Q: The target is a TetR-like C-terminal domain-containing protein from Mycobacteriaceae, with this sequence: MVDSVVAGAAHLADRTDTGTLYDDVTAWATDLFEYFLKPSGWTAVRITVDAVAGIATLDGIRARVTEPLIETSTAIFQRALRRGEISTEAASLDVAECLFGSVMMHVMNLAPASHHDAKLNAHQHVRPFIDIVLTGIGARIPGADPD

The starting design is a 75-residue minibinder: GARRLRRRFRRIRRRALRLVRAAGSPNSPRLARLLERKFDYAARIPNATIQYFKGLALLAAARLHARHVRRERAQ

Modelled complex:
Amino acid sequence: MVDSVVAGAAHLADRTDTGTLYDDVTAWATDLFEYFLKPSGWTAVRITVDAVAGIATLDGIRARVTEPLIETSTAIFQRALRRGEISTEAASLDVAECLFGSVMMHVMNLAPASHHDAKLNAHQHVRPFIDIVLTGIGARIPGADPD
Amino acid sequence: GARRLRRRFRRIRRRALRLVRAAGSPNSPRLARLLERKFDYAARIPNATIQYFKGLALLAAARLHARHVRRERAQ
């Protein structure tokens, strides 16, 4: 179980470069969402929550689950900086934390009976908070109205 | 109970929107509008605990924005 959880999280670090910040972040958050809906990913959500409650033996496992996700987010932002889509990568860790927390909280808020349908519509579940987070750092959102 | 959590949700909403509106960047008004829509949707969540946690996630996004604006001003 634990080895399966860690291996699944490490797999999320191998992300295809889509060519844009928005699509890279969307693919990352979608994969994270789908991962947390799997049995091993659901266990990772529970471990993360329990580690926050101060169960010390889980803290090392939490770090091994989250480090690949932070690494992937950093790479995404570095590519976007090189492409000129953003002027700085300074927000990359903040974005990773916000998206990881938002996806995890979203999965926690889904009734188990809804998990199958959510897997089929993962992109729709993650897009709204991606739009919020990226708007907050001045990144371009395809098709967004400028308000 | 549930009434206390819903009161906290409403306070979180006010705090998040105030934080974003006070940030003063060109995209702050658009973010405030997006957050307002999400808070309005979350306000309809029947489970008060789930509603509260949704509020915390939205507040985190508002705090991210404020930190980002401060960081950009320091450049």

Where is the site?

A: It is a mostly helical surface, spanning roughly the target's Ala90 to Leu110 and Pro128 to Asp145. All structures and outcomes here are computed, not measured. The starting design cannot be placed reliably on the target.

Q: Take binder histidine 65 to glutamine, in helix 3, with no dependable contacts to begin from. Is this variant a weaker or stronger partner?

A: Apparently neither, by prediction. Gln65 lies against the target's Gly136, but that brings no evident advantage, and histidine stays.

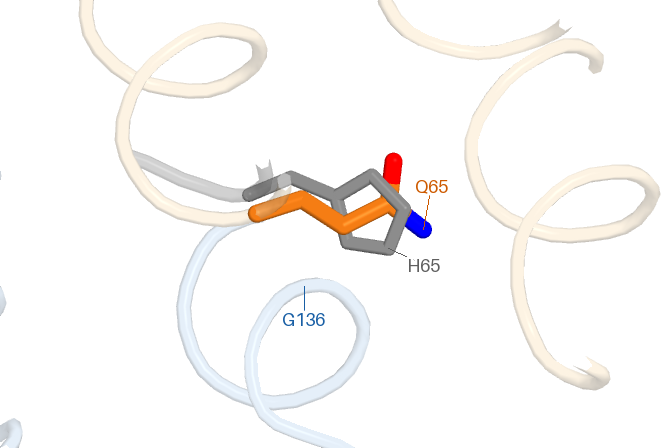
Histidine 65 to glutamine near target Gly136, with the old side chain gray, the new one orange and target residues blue. These views use one predicted model apiece and draw its polar contacts as dashes; the description keeps to bonds found in a majority of the models.

Q: Is isoleucine 50 to aspartate, also in the unplaced helix 3, expected to enhance or reduce affinity?

A: It is expected to reduce it. The binder's position remains uncertain, so contacts cannot explain the result.

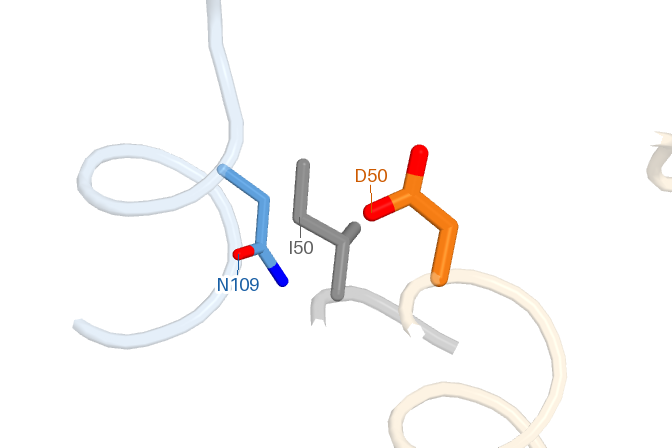
Isoleucine 50 to aspartate, with target Asn109.

Q: Alanine 61, in the same helix, has no established contacts either. Does changing it to serine make the binder stick better?

A: Yes, predicted binding improves, and this becomes the working design. The binder now has a defined position, although Ser61 only grazes the target's Cys98, Ile132 and Val133, which hardly accounts for the gain.

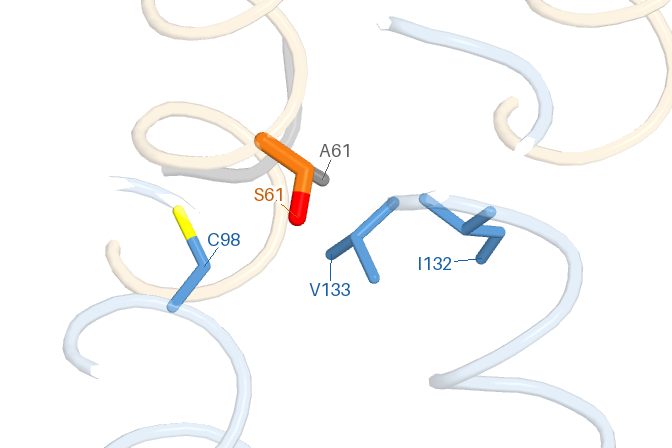
Alanine 61 to serine, with target Cys98, Ile132 and Val133.

Q: His68, in helix 3, rests on the target's Ile137 and hydrogen-bonds to its backbone. Does histidine 68 to phenylalanine give a weaker or stronger partner?

A: Weaker, the prediction suggests. Phe68 still touches Ile137, but its ring cannot supply the hydrogen bond, probably the main cost. Binder Leu64 also loses target Val133.

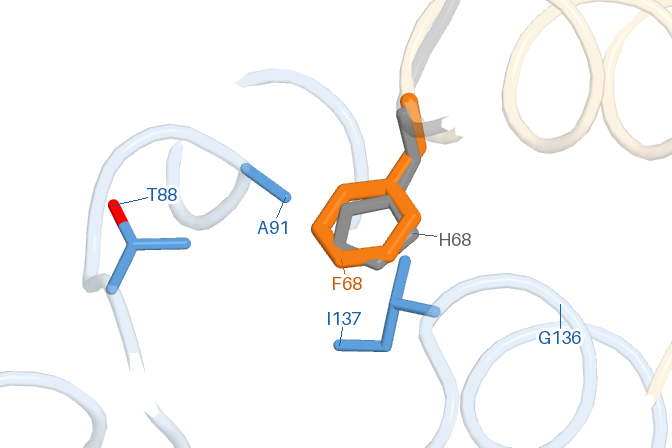
Histidine 68 to phenylalanine, with target Ala91, Gly136 and Ile137.

Q: Leu34, in helix 2, sits against the target's Ile132 and Thr135. Should leucine 34 to glutamine raise or lower affinity?

A: It is expected to lower it sharply. The binder loses its defined position, perhaps because a polar amide is a poor cover for hydrophobic Ile132.

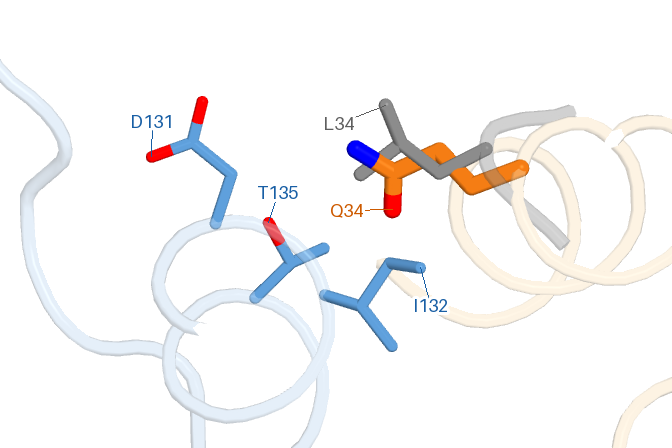
Leucine 34 to glutamine, with target Asp131, Ile132 and Thr135.

Q: Arg30, a turn earlier, touches and hydrogen-bonds to the target's Thr135. Does arginine 30 to asparagine improve binding?

A: No, predicted binding is far worse, with no reliable placement. Asparagine can form hydrogen bonds, but may lack the reach needed here.

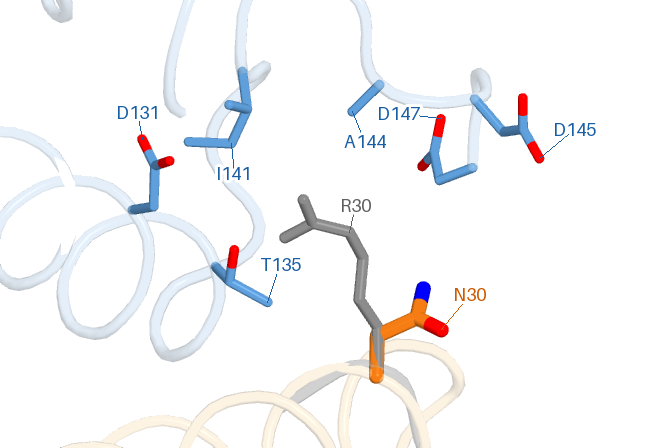
Arginine 30 to asparagine, with target Asp131, Thr135 and Asp145.

Q: Back at Leu34, over target Ile132 and Thr135, is the leucine 34 to serine variant weaker or stronger?

A: Much weaker, it appears from the model, which cannot settle on a binding position. Small and larger polar replacements both fare badly, suggesting that leucine's hydrophobic bulk matters.

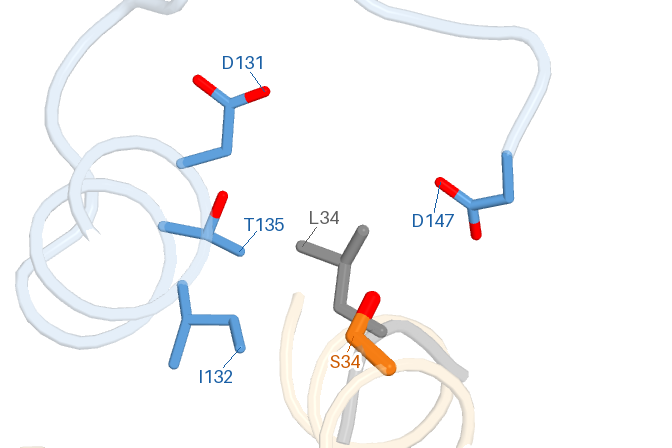
Leucine 34 to serine, with target Asp131, Ile132 and Thr135.

Q: Leu31, also in helix 2, contacts the target's Ile132. Is leucine 31 to proline expected to enhance or reduce affinity?

A: A large reduction is expected, and the placement becomes uncertain. Proline lacks a backbone NH and may distort the helix, besides removing leucine's contact.

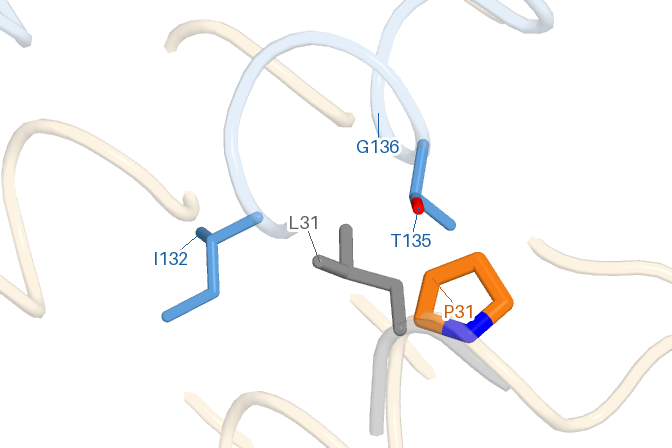
Leucine 31 to proline, laid onto the earlier design's pose, with target Ile132, Thr135 and Gly136.

Q: Does arginine 30 to alanine, at the residue that leans on and hydrogen-bonds to target Thr135, make the binder stick better?

A: No, predicted binding worsens, though less than with asparagine. Ala30 merely brushes Thr135. New hydrogen bonds, from binder Asn27 to the backbone of target Thr135 and Gly136 and from binder Lys54 to target His106, do not compensate. Both replacements lack arginine's length and charge; alanine may be the milder because it favors helices.

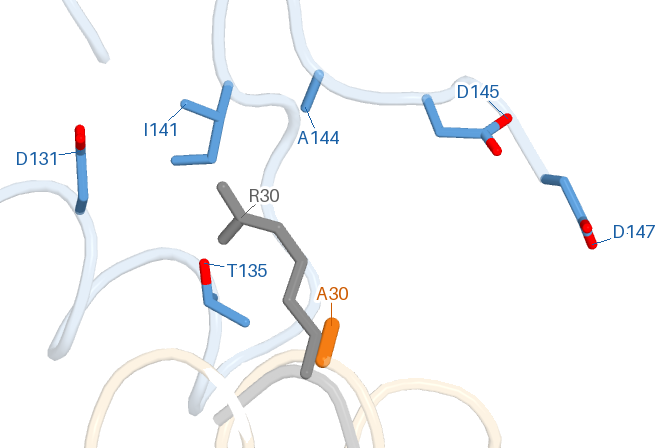
Arginine 30 to alanine, with target Asp131, Thr135 and Asp145.

Q: At the Leu31 contact with target Ile132, does leucine 31 to phenylalanine make a weaker or stronger partner?

A: Weaker, as modelled. Phe31 reaches the target's Ile132, Thr135 and Gly136, and binder Asn27 gains a hydrogen bond to Thr135's backbone. However, binder Arg30 loses its hold on Thr135, and binder Leu35 leaves Ile132. The ring seems to crowd out its neighbors.

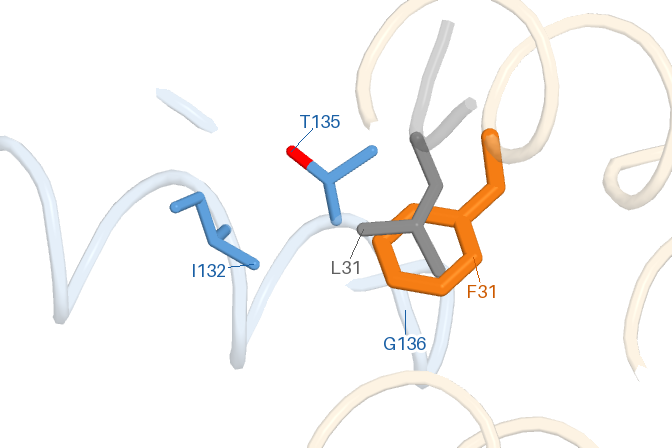
Leucine 31 to phenylalanine, with target Ile132, Thr135 and Gly136.

Q: Ala57, in helix 3, only just meets the target's Ser102. Is alanine 57 to isoleucine expected to enhance or reduce affinity?

A: It is expected to enhance it greatly, and joins Ser61 in the working design. Ile57 fits against the target's Gly101, Ser102 and Met105, though binder Leu64 loses target Val133. Glycine and serine leave room on a helix surface, which the larger hydrophobic side chain probably fills.

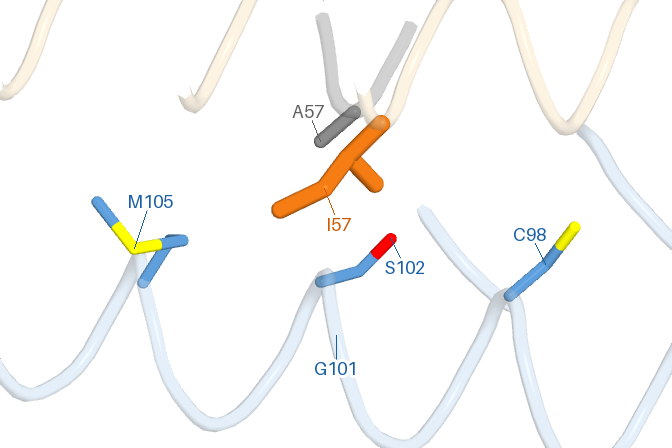
Alanine 57 to isoleucine, with target Cys98, Gly101, Ser102 and Met105.

Q: Leu64, further along helix 3, lies against the target's Asp94 and Val95. Does leucine 64 to tyrosine help binding?

A: No, predicted binding is far worse, and the binder has no dependable placement. The long, rigid ring may not fit where leucine does.

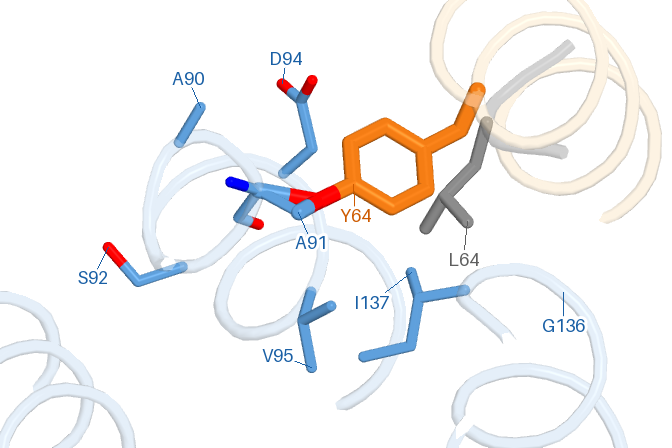
Leucine 64 to tyrosine, with target Ala91, Asp94, Val95 and Ile137.

Q: With Ile57 present, His68 still touches target Ile137 and hydrogen-bonds to its backbone. Is the histidine 68 to phenylalanine variant weaker or stronger in this setting?

A: Weaker again, by prediction. Phe68 keeps the contact without the bond, and binder Ile50 loses target Met105. The missing bond is common to both settings, making it the likelier cause.

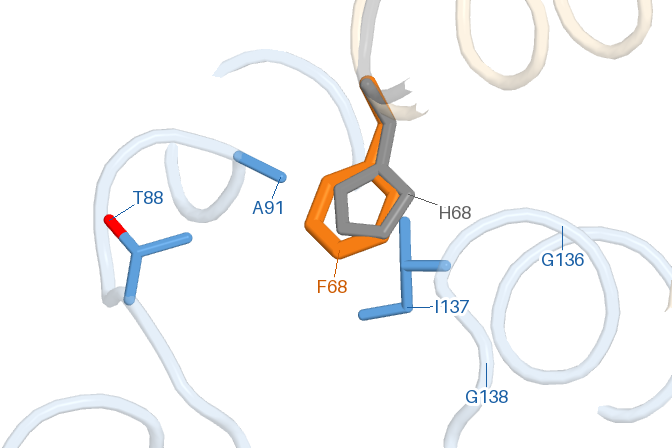
Histidine 68 to phenylalanine in the Ile57 design, with target Gly136, Ile137 and Gly138.

Q: At that same bonded contact with target Ile137, should histidine 68 to tryptophan enhance or reduce affinity?

A: It is expected to do neither, so histidine stays. Trp68 keeps both interactions with Ile137 and also reaches target Gly138. Binder Asn27 gains a hydrogen bond to the backbone of target Thr135, and binder Leu31 meets target Gly136. Histidine and tryptophan share a ring NH that phenylalanine lacks, so the donor seems to matter more than size.

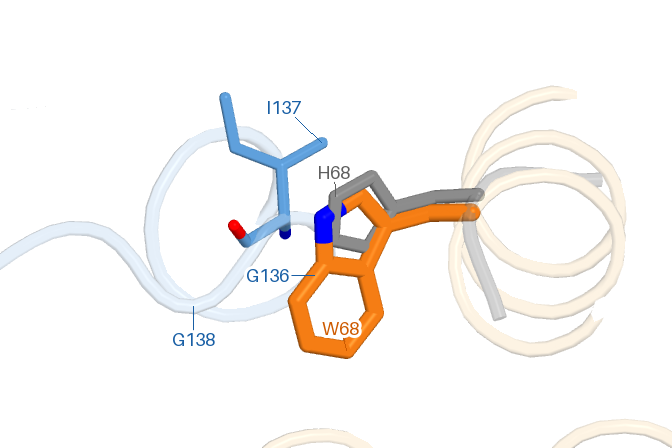
Histidine 68 to tryptophan, with target Gly136, Ile137 and Gly138.

Q: Lys54, in helix 3, rests against the target's Met105. Does lysine 54 to tyrosine make the binder stick better?

A: Yes, predicted binding improves, and the working design takes it on. Tyr54 contacts the target's Met105, His106 and Phe129 and hydrogen-bonds to His106. An aromatic ring with a polar tip plausibly suits this mixed patch. Binder Lys38 also gains target Pro128, while binder Tyr41 meets His106 and hydrogen-bonds to target Asn109. In exchange, binder Ile50 leaves Asn109 and Ile57 leaves Met105.

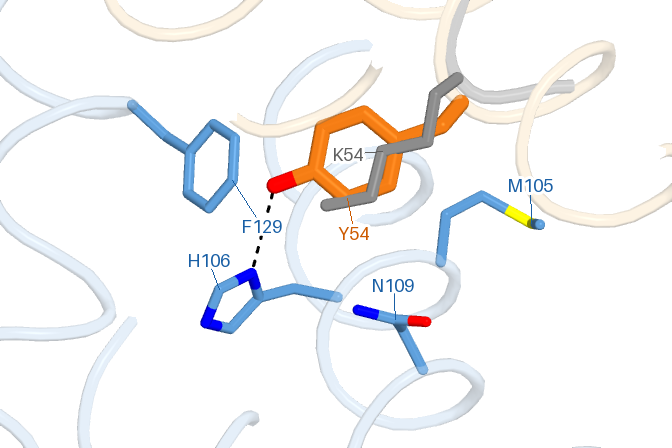
Lysine 54 to tyrosine, with target Met105, His106, Asn109 and Phe129.

Q: Ile45, in a binder loop, touches the target's Asn109. Does isoleucine 45 to tyrosine give a weaker or stronger partner?

A: Weaker, the prediction indicates. Tyr45 still meets Asn109, but binder Ile50 loses target Met105, and binder Tyr54 no longer packs against target His106. The substitution seems to unsettle nearby contacts.

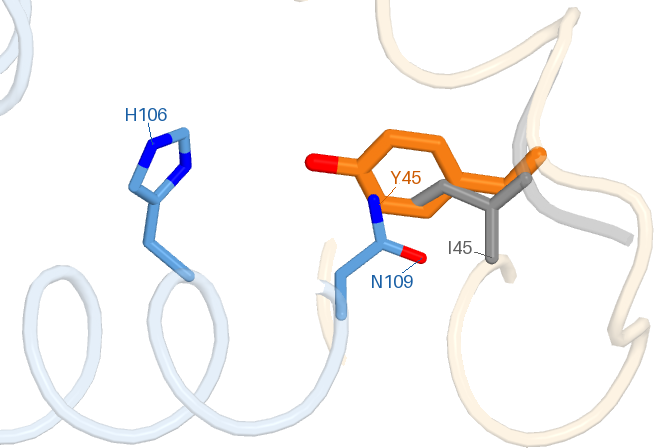
Isoleucine 45 to tyrosine, with target His106 and Asn109.

Q: Is isoleucine 45 to glutamine, at the same contact with target Asn109, expected to enhance or reduce affinity?

A: It is expected to reduce it, even though Gln45 keeps the contact and adds a hydrogen bond to Asn109. Binder Ile50 trades target Met108 for Asn109, and binder Ile57 regains target Met105, but Tyr54 again loses its packing against His106. Isoleucine's compact, branched shape may help keep that arrangement intact.

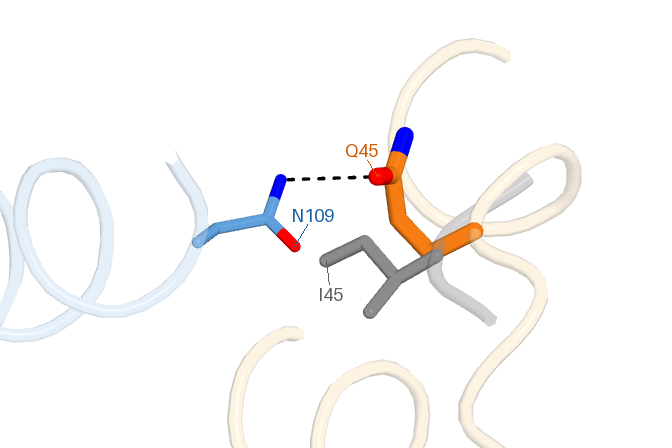
Isoleucine 45 to glutamine, with target Asn109.

Q: Which design is best overall?

A: The one carrying alanine 61 to serine, alanine 57 to isoleucine and lysine 54 to tyrosine. It has a confidently modelled interface and is predicted to bind far better than the start: GARRLRRRFRRIRRRALRLVRAAGSPNSPRLARLLERKFDYAARIPNATIQYFYGLILLASARLHARHVRRERAQ

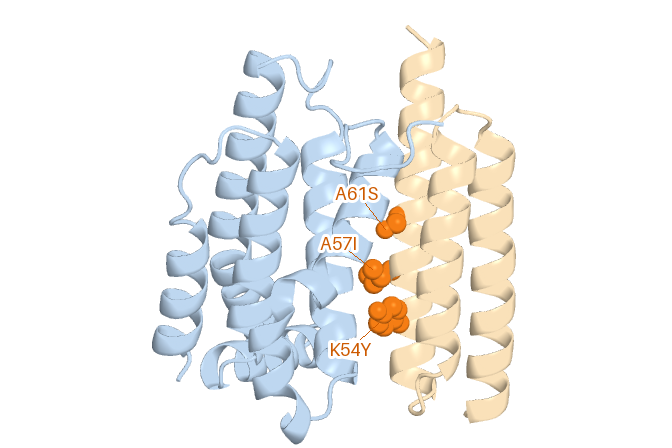
The final complex, with the target pale blue, the binder pale orange and side chains that differ from the start as orange spheres.

Q: What does this target want from a binder?

A: The predictions favor hydrophobic contacts along two helices, supported by particular hydrogen bonds. On binder helix 2, they favor leucines at 31 and 34 over target Ile132, and the long Arg30 beside target Thr135. In the loop, they favor isoleucine at 45 against target Asn109.

On helix 3, they favor tyrosine at 54 for the target's Met105, His106 and Phe129, isoleucine at 57 over target Gly101 and Ser102, and leucine at 64 by target Asp94 and Val95. Serine is preferred to alanine at 61, for unclear reasons, and 68 appears to need a ring that can hydrogen-bond to the backbone of target Ile137. Binder Arg67 also forms a modelled salt bridge with Asp94, though no variant tests its value.

The predictions argue against polar residues at 34, short ones at 30, proline at 31, aspartate at 50, phenylalanine at 68, and aromatic bulk at 31, 45 or 64. They also disfavor gaining a contact at the neighbors' expense, as with glutamine at 45.